Client: The target is the glyoxalase-related protein domain-containing protein from Paracoccaceae.

Target sequence: MTALAEAKAQARALRRALADQGRAISHAQALELVARQEGARDWNTLHARLAGAAPPPWSLGQRVSGRYLGQRFTGQLTAMARRGRGHAVTIRLDHPIDTVRFESFSNLRRVLHGVIDGQGLSPRRTSDGAPQLVLRPG

Starting nanobody, numbered sequentially: EVQLVESGGGLVQPGGSLRLSCAASDYISSFFVMGWYRQAPGKGREFVAAILIDGNTKYADSVKGRFTISRDNSKNTVYLQMNSLRAEDTAVYYCAAARGSRGRFDYWGQGTQVTVSS

Modelled complex:
Amino acid sequence: MTALAEAKAQARALRRALADQGRAISHAQALELVARQEGARDWNTLHARLAGAAPPPWSLGQRVSGRYLGQRFTGQLTAMARRGRGHAVTIRLDHPIDTVRFESFSNLRRVLHGVIDGQGLSPRRTSDGAPQLVLRPG
Amino acid sequence: EVQLVESGGGLVQPGGSLRLSCAASDYISSFFVMGWYRQAPGKGREFVAAILIDGNTKYADSVKGRFTISRDNSKNTVYLQMNSLRAEDTAVYYCAAARGSRGRFDYWGQGTQVTVSS
């Protein structure tokens, strides 16, 4: 639930509680009271402040897909932490991928780690210029 | 043209340790994989260890637990730490590098001799 949605829920609960005590107020009046409780001058001010606090684009447990070292994958986001303007992430894959193919060895991975920016792209790249990790919702 | 120069080989007793170095003439961060191969007299070249661009490492079964590959980007060098050396580790050790994720290594060093003997 977003902070804006929480503030609106607080206004509805306040209106309901006052009505139960015989004190009818409008929804607009309840919003203005919540705004003052939160330290804002009026509801328009609180609304503008809270609307700028958008939820993060990623959630733990979310289904994700993308590419890692050139290999396509699907999986689940199992950890994330803020790192600068982006996130360090851990992804558990549905099926393992092999990041290299050499005669003498392979590199099968079922869990990926990486850093992504706000667009789901890693700053680290392969020699062909592609991001090492590309992460997308679903 | 990329040049790879190995160093650190020598004579060592069984159970001893050596650290091999591979200095590269290009940034090692530009290679998808760097690794070590070895060739004993009368035998073919065999895989020893690799370090991938994402930091993952791979080892031949014969050296797991005894050898460690690592890299130091500030010195532009890849290392092979060889512990618990055995007579069967005696070989010329070659550094190799590839820019791609598939196929074969593009660049090879000239090799450094490791001899494990009493």

Consultant: All structures and effects discussed here come from computation, not from experiment.

Client: What does p.Ser101Val do? This CDR3 serine rests against target Val100 and forms a backbone hydrogen bond with target Arg101.

Consultant: It ranks lower than the start, and no reliable binding mode emerges. Branched, nonpolar valine may fit poorly where the two backbones meet.

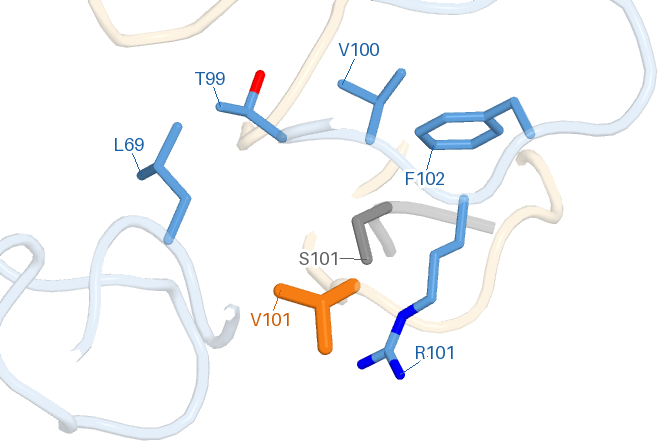
Close-up of p.Ser101Val near target Val100 and Arg101, with the old side chain gray, the new one orange and target residues blue. These views use one predicted model apiece and draw its polar contacts as dashes; the text counts only contacts that most of the models share.

Client: And p.Phe105Gly? The binder's Phe105, in CDR3, lies against the target's Phe102 and Phe105.

Consultant: That underperforms badly in silico, leaving the placement uncertain. Glycine has no side chain, so the aromatic patch probably loses needed hydrophobic cover.

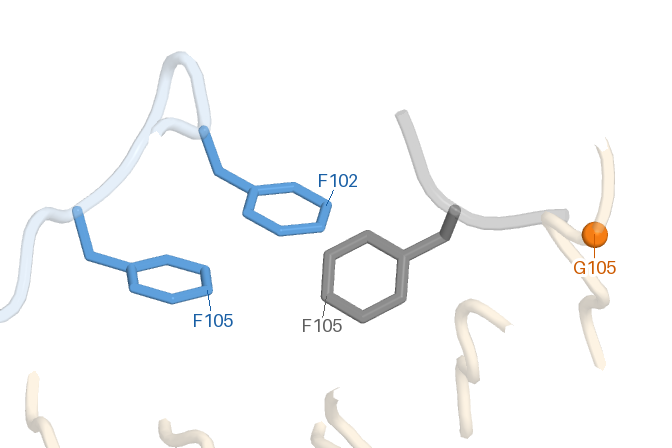
The p.Phe105Gly variant laid onto the earlier pose, with target Phe102 and Phe105.

Client: What about p.Leu52Trp with p.Asp54Glu in CDR2? Leu52 contacts target Val100 and Asn107, while Asp54 hydrogen-bonds to target Tyr68 and touches Leu69.

Consultant: The pair ranks far lower, with no dependable pose. Both replacements are larger and may crowd the interface, but their effects cannot be separated.

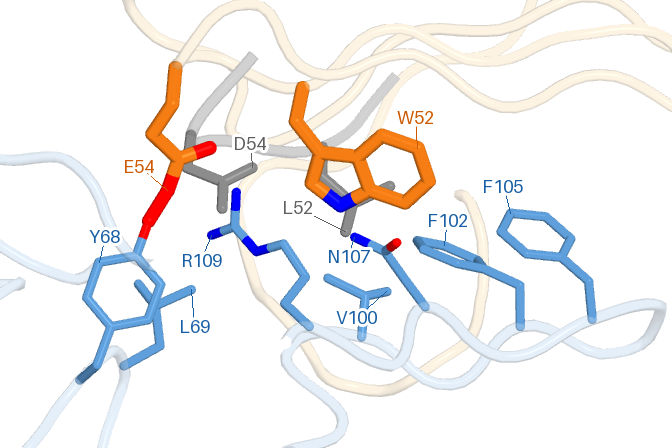
Close-up of p.Leu52Trp and p.Asp54Glu with target Tyr68, Leu69, Val100 and Asn107.

Client: Suppose that leucine, beside target Val100 and Asn107, undergoes p.Leu52Ile alone?

Consultant: This outperforms the start in silico and becomes the best design so far. Isoleucine keeps the same partners, so the contacts don't explain the gain; its earlier branch point may simply fit better.

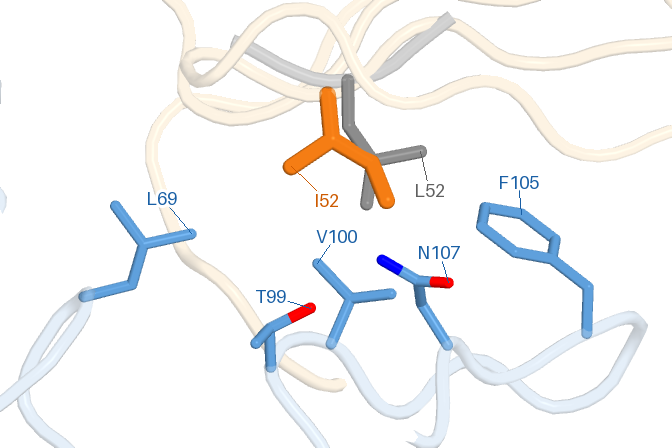
Close-up of p.Leu52Ile with target Val100 and Asn107.

Client: With Ile52 in place, how does p.Ile53Tyr fare? This CDR2 isoleucine sits against target Thr126.

Consultant: It is computed to be unfavorable and is dropped. Tyrosine contacts target Thr99 and hydrogen-bonds to Tyr68. Binder Asp54 loses Tyr68 and Leu69, instead joining binder Asn56 in bonding to target Asn107. The ring seems to displace a useful interaction.

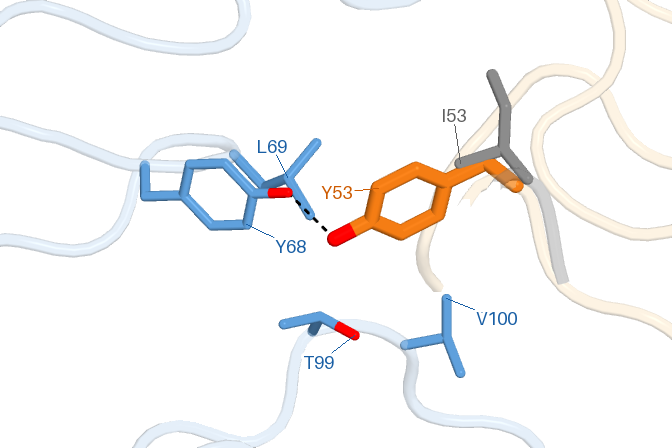
Close-up of p.Ile53Tyr with target Tyr68 and Thr99, the old binder laid onto the new pose.

Client: What of p.Asn56Gln plus p.Arg102Ile? Asn56 in CDR2 grazes target Asn107 and Arg109. Arg102 in CDR3 hydrogen-bonds to target Gln71 and lies against the similarly positive Arg101.

Consultant: The design ranks about level with the best so far, and neither mutation is kept. Gln56 reaches target Arg109, and Ile102 still touches Arg101. Relief from charge repulsion may offset the lost hydrogen bond.

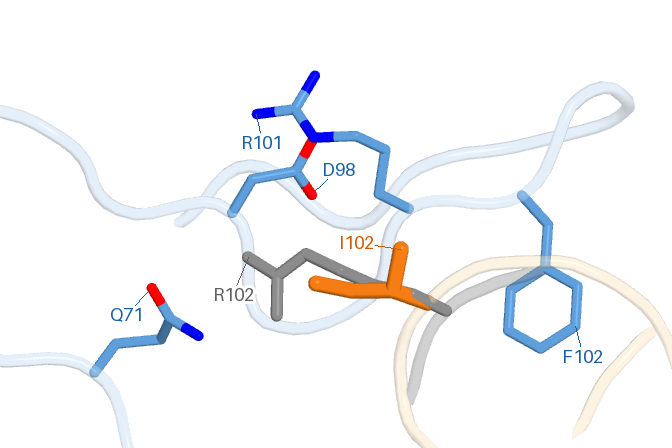
Close-up of p.Arg102Ile with target Gln71 and Arg101.

Client: How about p.Val33Glu with p.Arg104Asn? Val33 in CDR1 meets target Phe102 and Phe105; Arg104 in CDR3 only brushes target Phe102 and Glu103.

Consultant: Together they are computed to be strongly unfavorable, and the pose becomes uncertain. Burying a charge against the aromatic rings is the likelier cause, though neither mutation is examined alone.

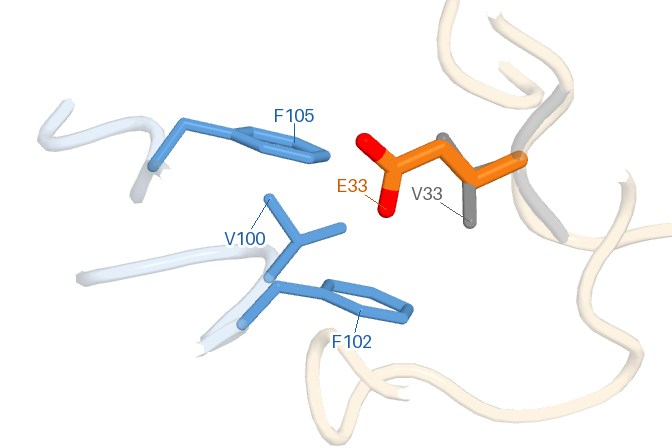
The p.Val33Glu change laid onto the earlier pose, with target Val100, Phe102 and Phe105.

Client: And p.Arg102Thr by itself, replacing the arginine next to target Gln71 and Arg101?

Consultant: The ranking is essentially unchanged, so arginine stays. Threonine hardly reaches target Arg101 and Phe102. Elsewhere, binder Phe32 picks up target Thr126 and Asn56 bonds to target Asn107, while Asp54 loses packing against target Tyr68. The arginine appears dispensable.

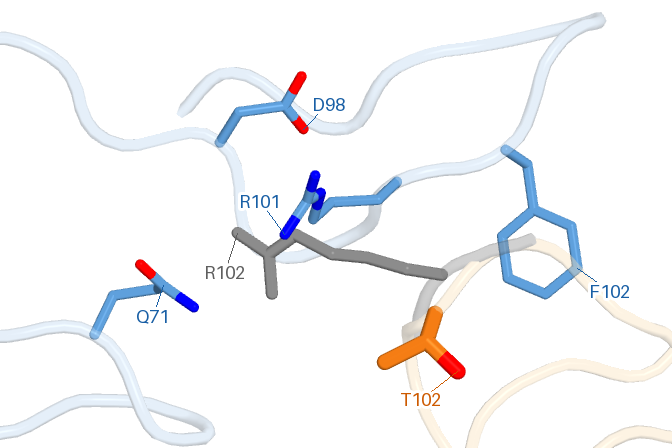
Close-up of p.Arg102Thr with target Gln71, Arg101 and Phe102.

Client: What happens with p.Ile52Asp and p.Arg99Asn? Ile52 leans on target Val100 and Asn107, and Arg99 in CDR3 just skims target Ser127.

Consultant: The design ranks much lower and has no trustworthy placement. Aspartate would be costly to strip of water beside target Val100, although the second mutation may contribute.

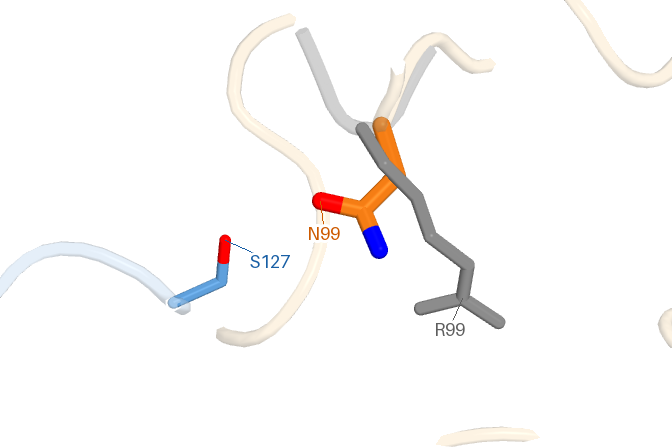
The p.Arg99Asn change laid onto the earlier pose, with target Ser127.

Client: Consider p.Arg102Glu with p.Phe105Ser. The arginine contacts target Gln71 and Arg101, and the phenylalanine covers target Phe102 and Phe105.

Consultant: This underperforms heavily in silico, without a convincing complex. Glutamate could complement target Arg101, but small, polar serine probably leaves the rings exposed, as glycine does. The glutamate's own effect remains unknown.

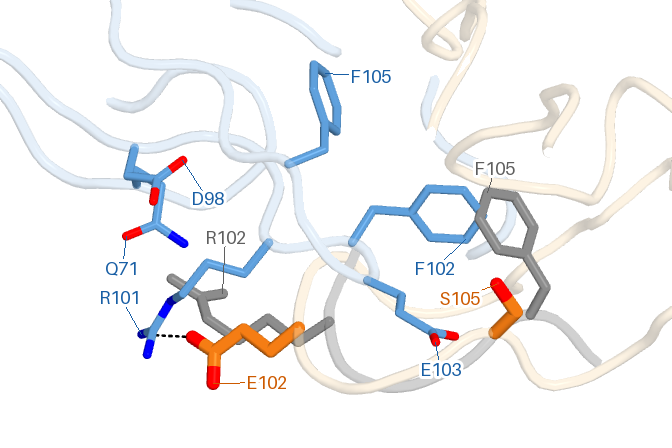
Close-up of p.Arg102Glu and p.Phe105Ser with target Arg101, Phe102 and Phe105.

Client: And p.Val33Tyr with p.Ile53Tyr? Val33 faces target Phe102 and Phe105, and Ile53 touches target Thr126.

Consultant: The combination ranks far lower, with its orientation unresolved. Tyr53 is already unfavorable alone, and Tyr33 may add crowding against the target's rings.

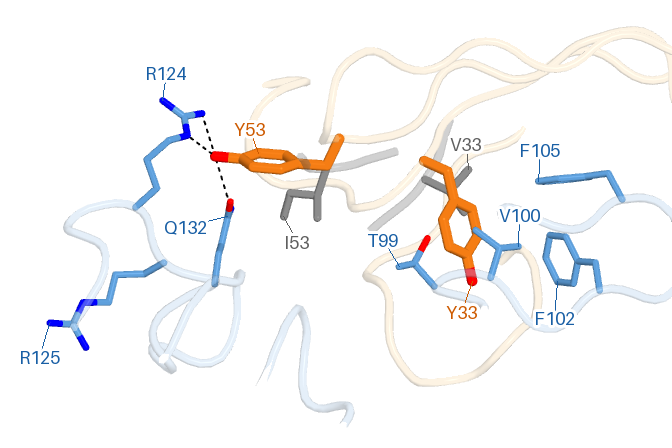
Close-up of p.Val33Tyr and p.Ile53Tyr with target Phe102, Phe105 and Gln132.

Client: What does p.Phe105Leu do to the binder residue covering target Phe102 and Phe105?

Consultant: It is computed to be favorable and joins Ile52 in the best design so far. Leucine contacts only target Phe102, while binder Phe32 gains target Thr126 and Ile53 gains Ser127. Binder Arg102 also no longer sits so close to target Arg101's charge. Leucine plausibly retains enough hydrophobic cover while letting the nanobody settle differently.

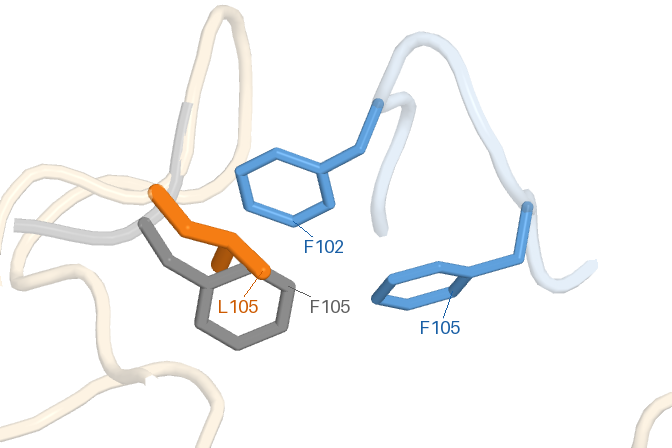
Close-up of p.Phe105Leu with target Phe102 and Phe105.

Client: How do p.Phe32Val and p.Asn56Phe compare? Phe32 in CDR1 contacts target Leu69, Val100 and Thr126, whereas Asn56 has only glancing contact with target Asn107 and Arg109.

Consultant: The pair ranks higher, and both carry forward. Val32 scarcely meets the target, while Phe56 lies against target Arg109, possibly a cation–π interaction. Binder Ile53 trades target Thr126 and Ser127 for Leu69 and Gln132. Binder Ser101 gains a hydrogen bond to Leu69's backbone, while Asp54 loses its Leu69 contact. Either mutation, or both, could account for the gain.

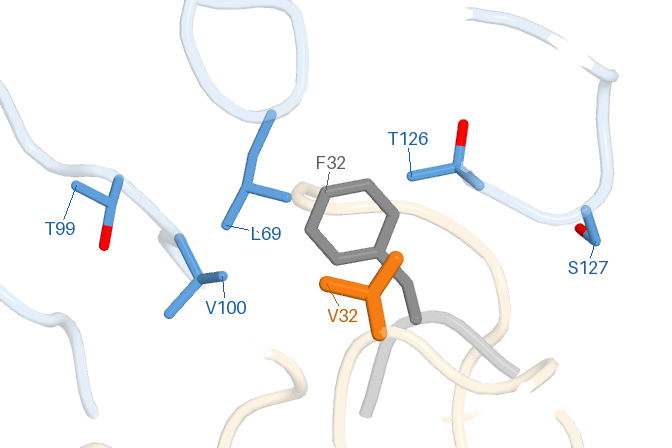
Close-up of p.Phe32Val with target Leu69, Val100 and Thr126.

Client: What about p.Val32Met with p.Ser101Asn? Val32 lightly touches target Val100 and Thr126. Ser101 rests on target Val100 and hydrogen-bonds to Gln71 and the backbones of Leu69 and Arg101.

Consultant: The result is computed to be roughly neutral, and neither is retained. Methionine reaches target Leu69 and Val100. Asparagine keeps both backbone bonds and exchanges Gln71 for the backbone of target Thr99. Unlike valine, it can apparently take over serine's polar role.

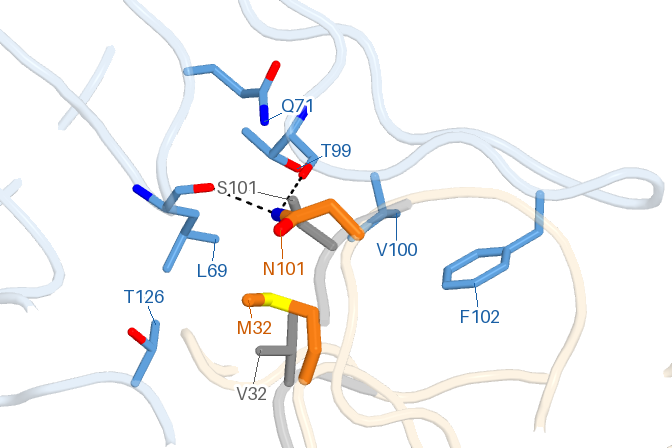
Close-up of p.Val32Met and p.Ser101Asn with target Leu69, Gln71, Thr99 and Val100.

Client: And p.Asp54Ala, where the aspartate both hydrogen-bonds to target Tyr68 and rests against it?

Consultant: It underperforms the best design so far by a wide margin in silico. Alanine barely reaches Tyr68, and new contacts from binder Val32, Ile52 and Phe56 do not compensate. This single mutation suggests that the aspartate's interaction with Tyr68 matters greatly.

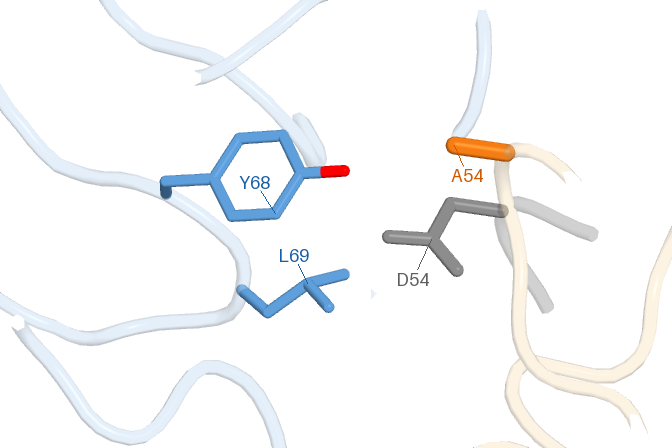
Close-up of p.Asp54Ala with target Tyr68 and Leu69.

Client: What about p.Asp54Gly with p.Gly103Ser? Asp54 engages target Tyr68, and Gly103 in CDR3 shares a backbone hydrogen bond with target Arg101.

Consultant: That ranks far lower and is discarded. Gly54 makes no stable contact, and Ser103 loses the backbone bond, merely grazing target Phe102. Binder Tyr37 also lets go of target Ser104, and Ser101 of target Gln71. Losing the aspartate could suffice, so serine's share is unclear.

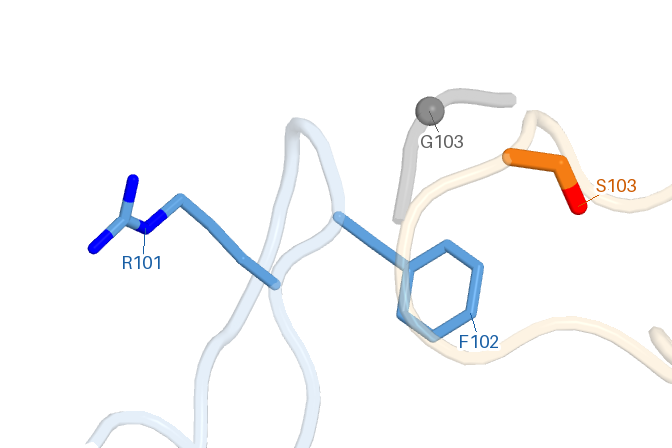
Close-up of p.Gly103Ser with target Arg101 and Phe102.

Client: Which design is best overall?

Consultant: The one combining p.Phe32Val, p.Leu52Ile, p.Asn56Phe and p.Phe105Leu. It ranks far higher than the start, and its interface is predicted with confidence.

Its sequence: EVQLVESGGGLVQPGGSLRLSCAASDYISSFVVMGWYRQAPGKGREFVAAIIIDGFTKYADSVKGRFTISRDNSKNTVYLQMNSLRAEDTAVYYCAAARGSRGRLDYWGQGTQVTVSS

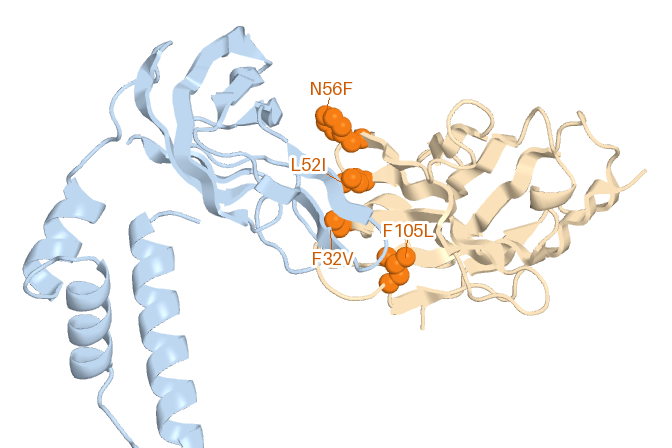
The whole final complex, with the target pale blue, the binder pale orange and side chains that differ from the start as orange spheres.

Client: So what does this target want from a binder?

Consultant: The predictions favor hydrophobic cover for target Phe102 and Phe105, supplied by binder Val33, Phe47, Ala50, Ala98 and Leu105. At binder position 105, leucine outranks phenylalanine, and both far outrank glycine. In CDR2 they favor isoleucine at 52 against target Val100, isoleucine over tyrosine at 53, and aspartate at 54 for target Tyr68. Phe56 against target Arg109 is supported only together with Val32.

In CDR3, the models pair binder Ser101 and Gly103 with the backbone of target Arg101, and a small polar side chain seems to suit 101. Binder position 102 tolerates neutral replacements.

The predictions argue against removing Asp54 or stripping the side chain from binder position 105. Less certainly, since those mutations come in pairs, they also argue against charged or bulky aromatic residues at binder positions 33 and 52.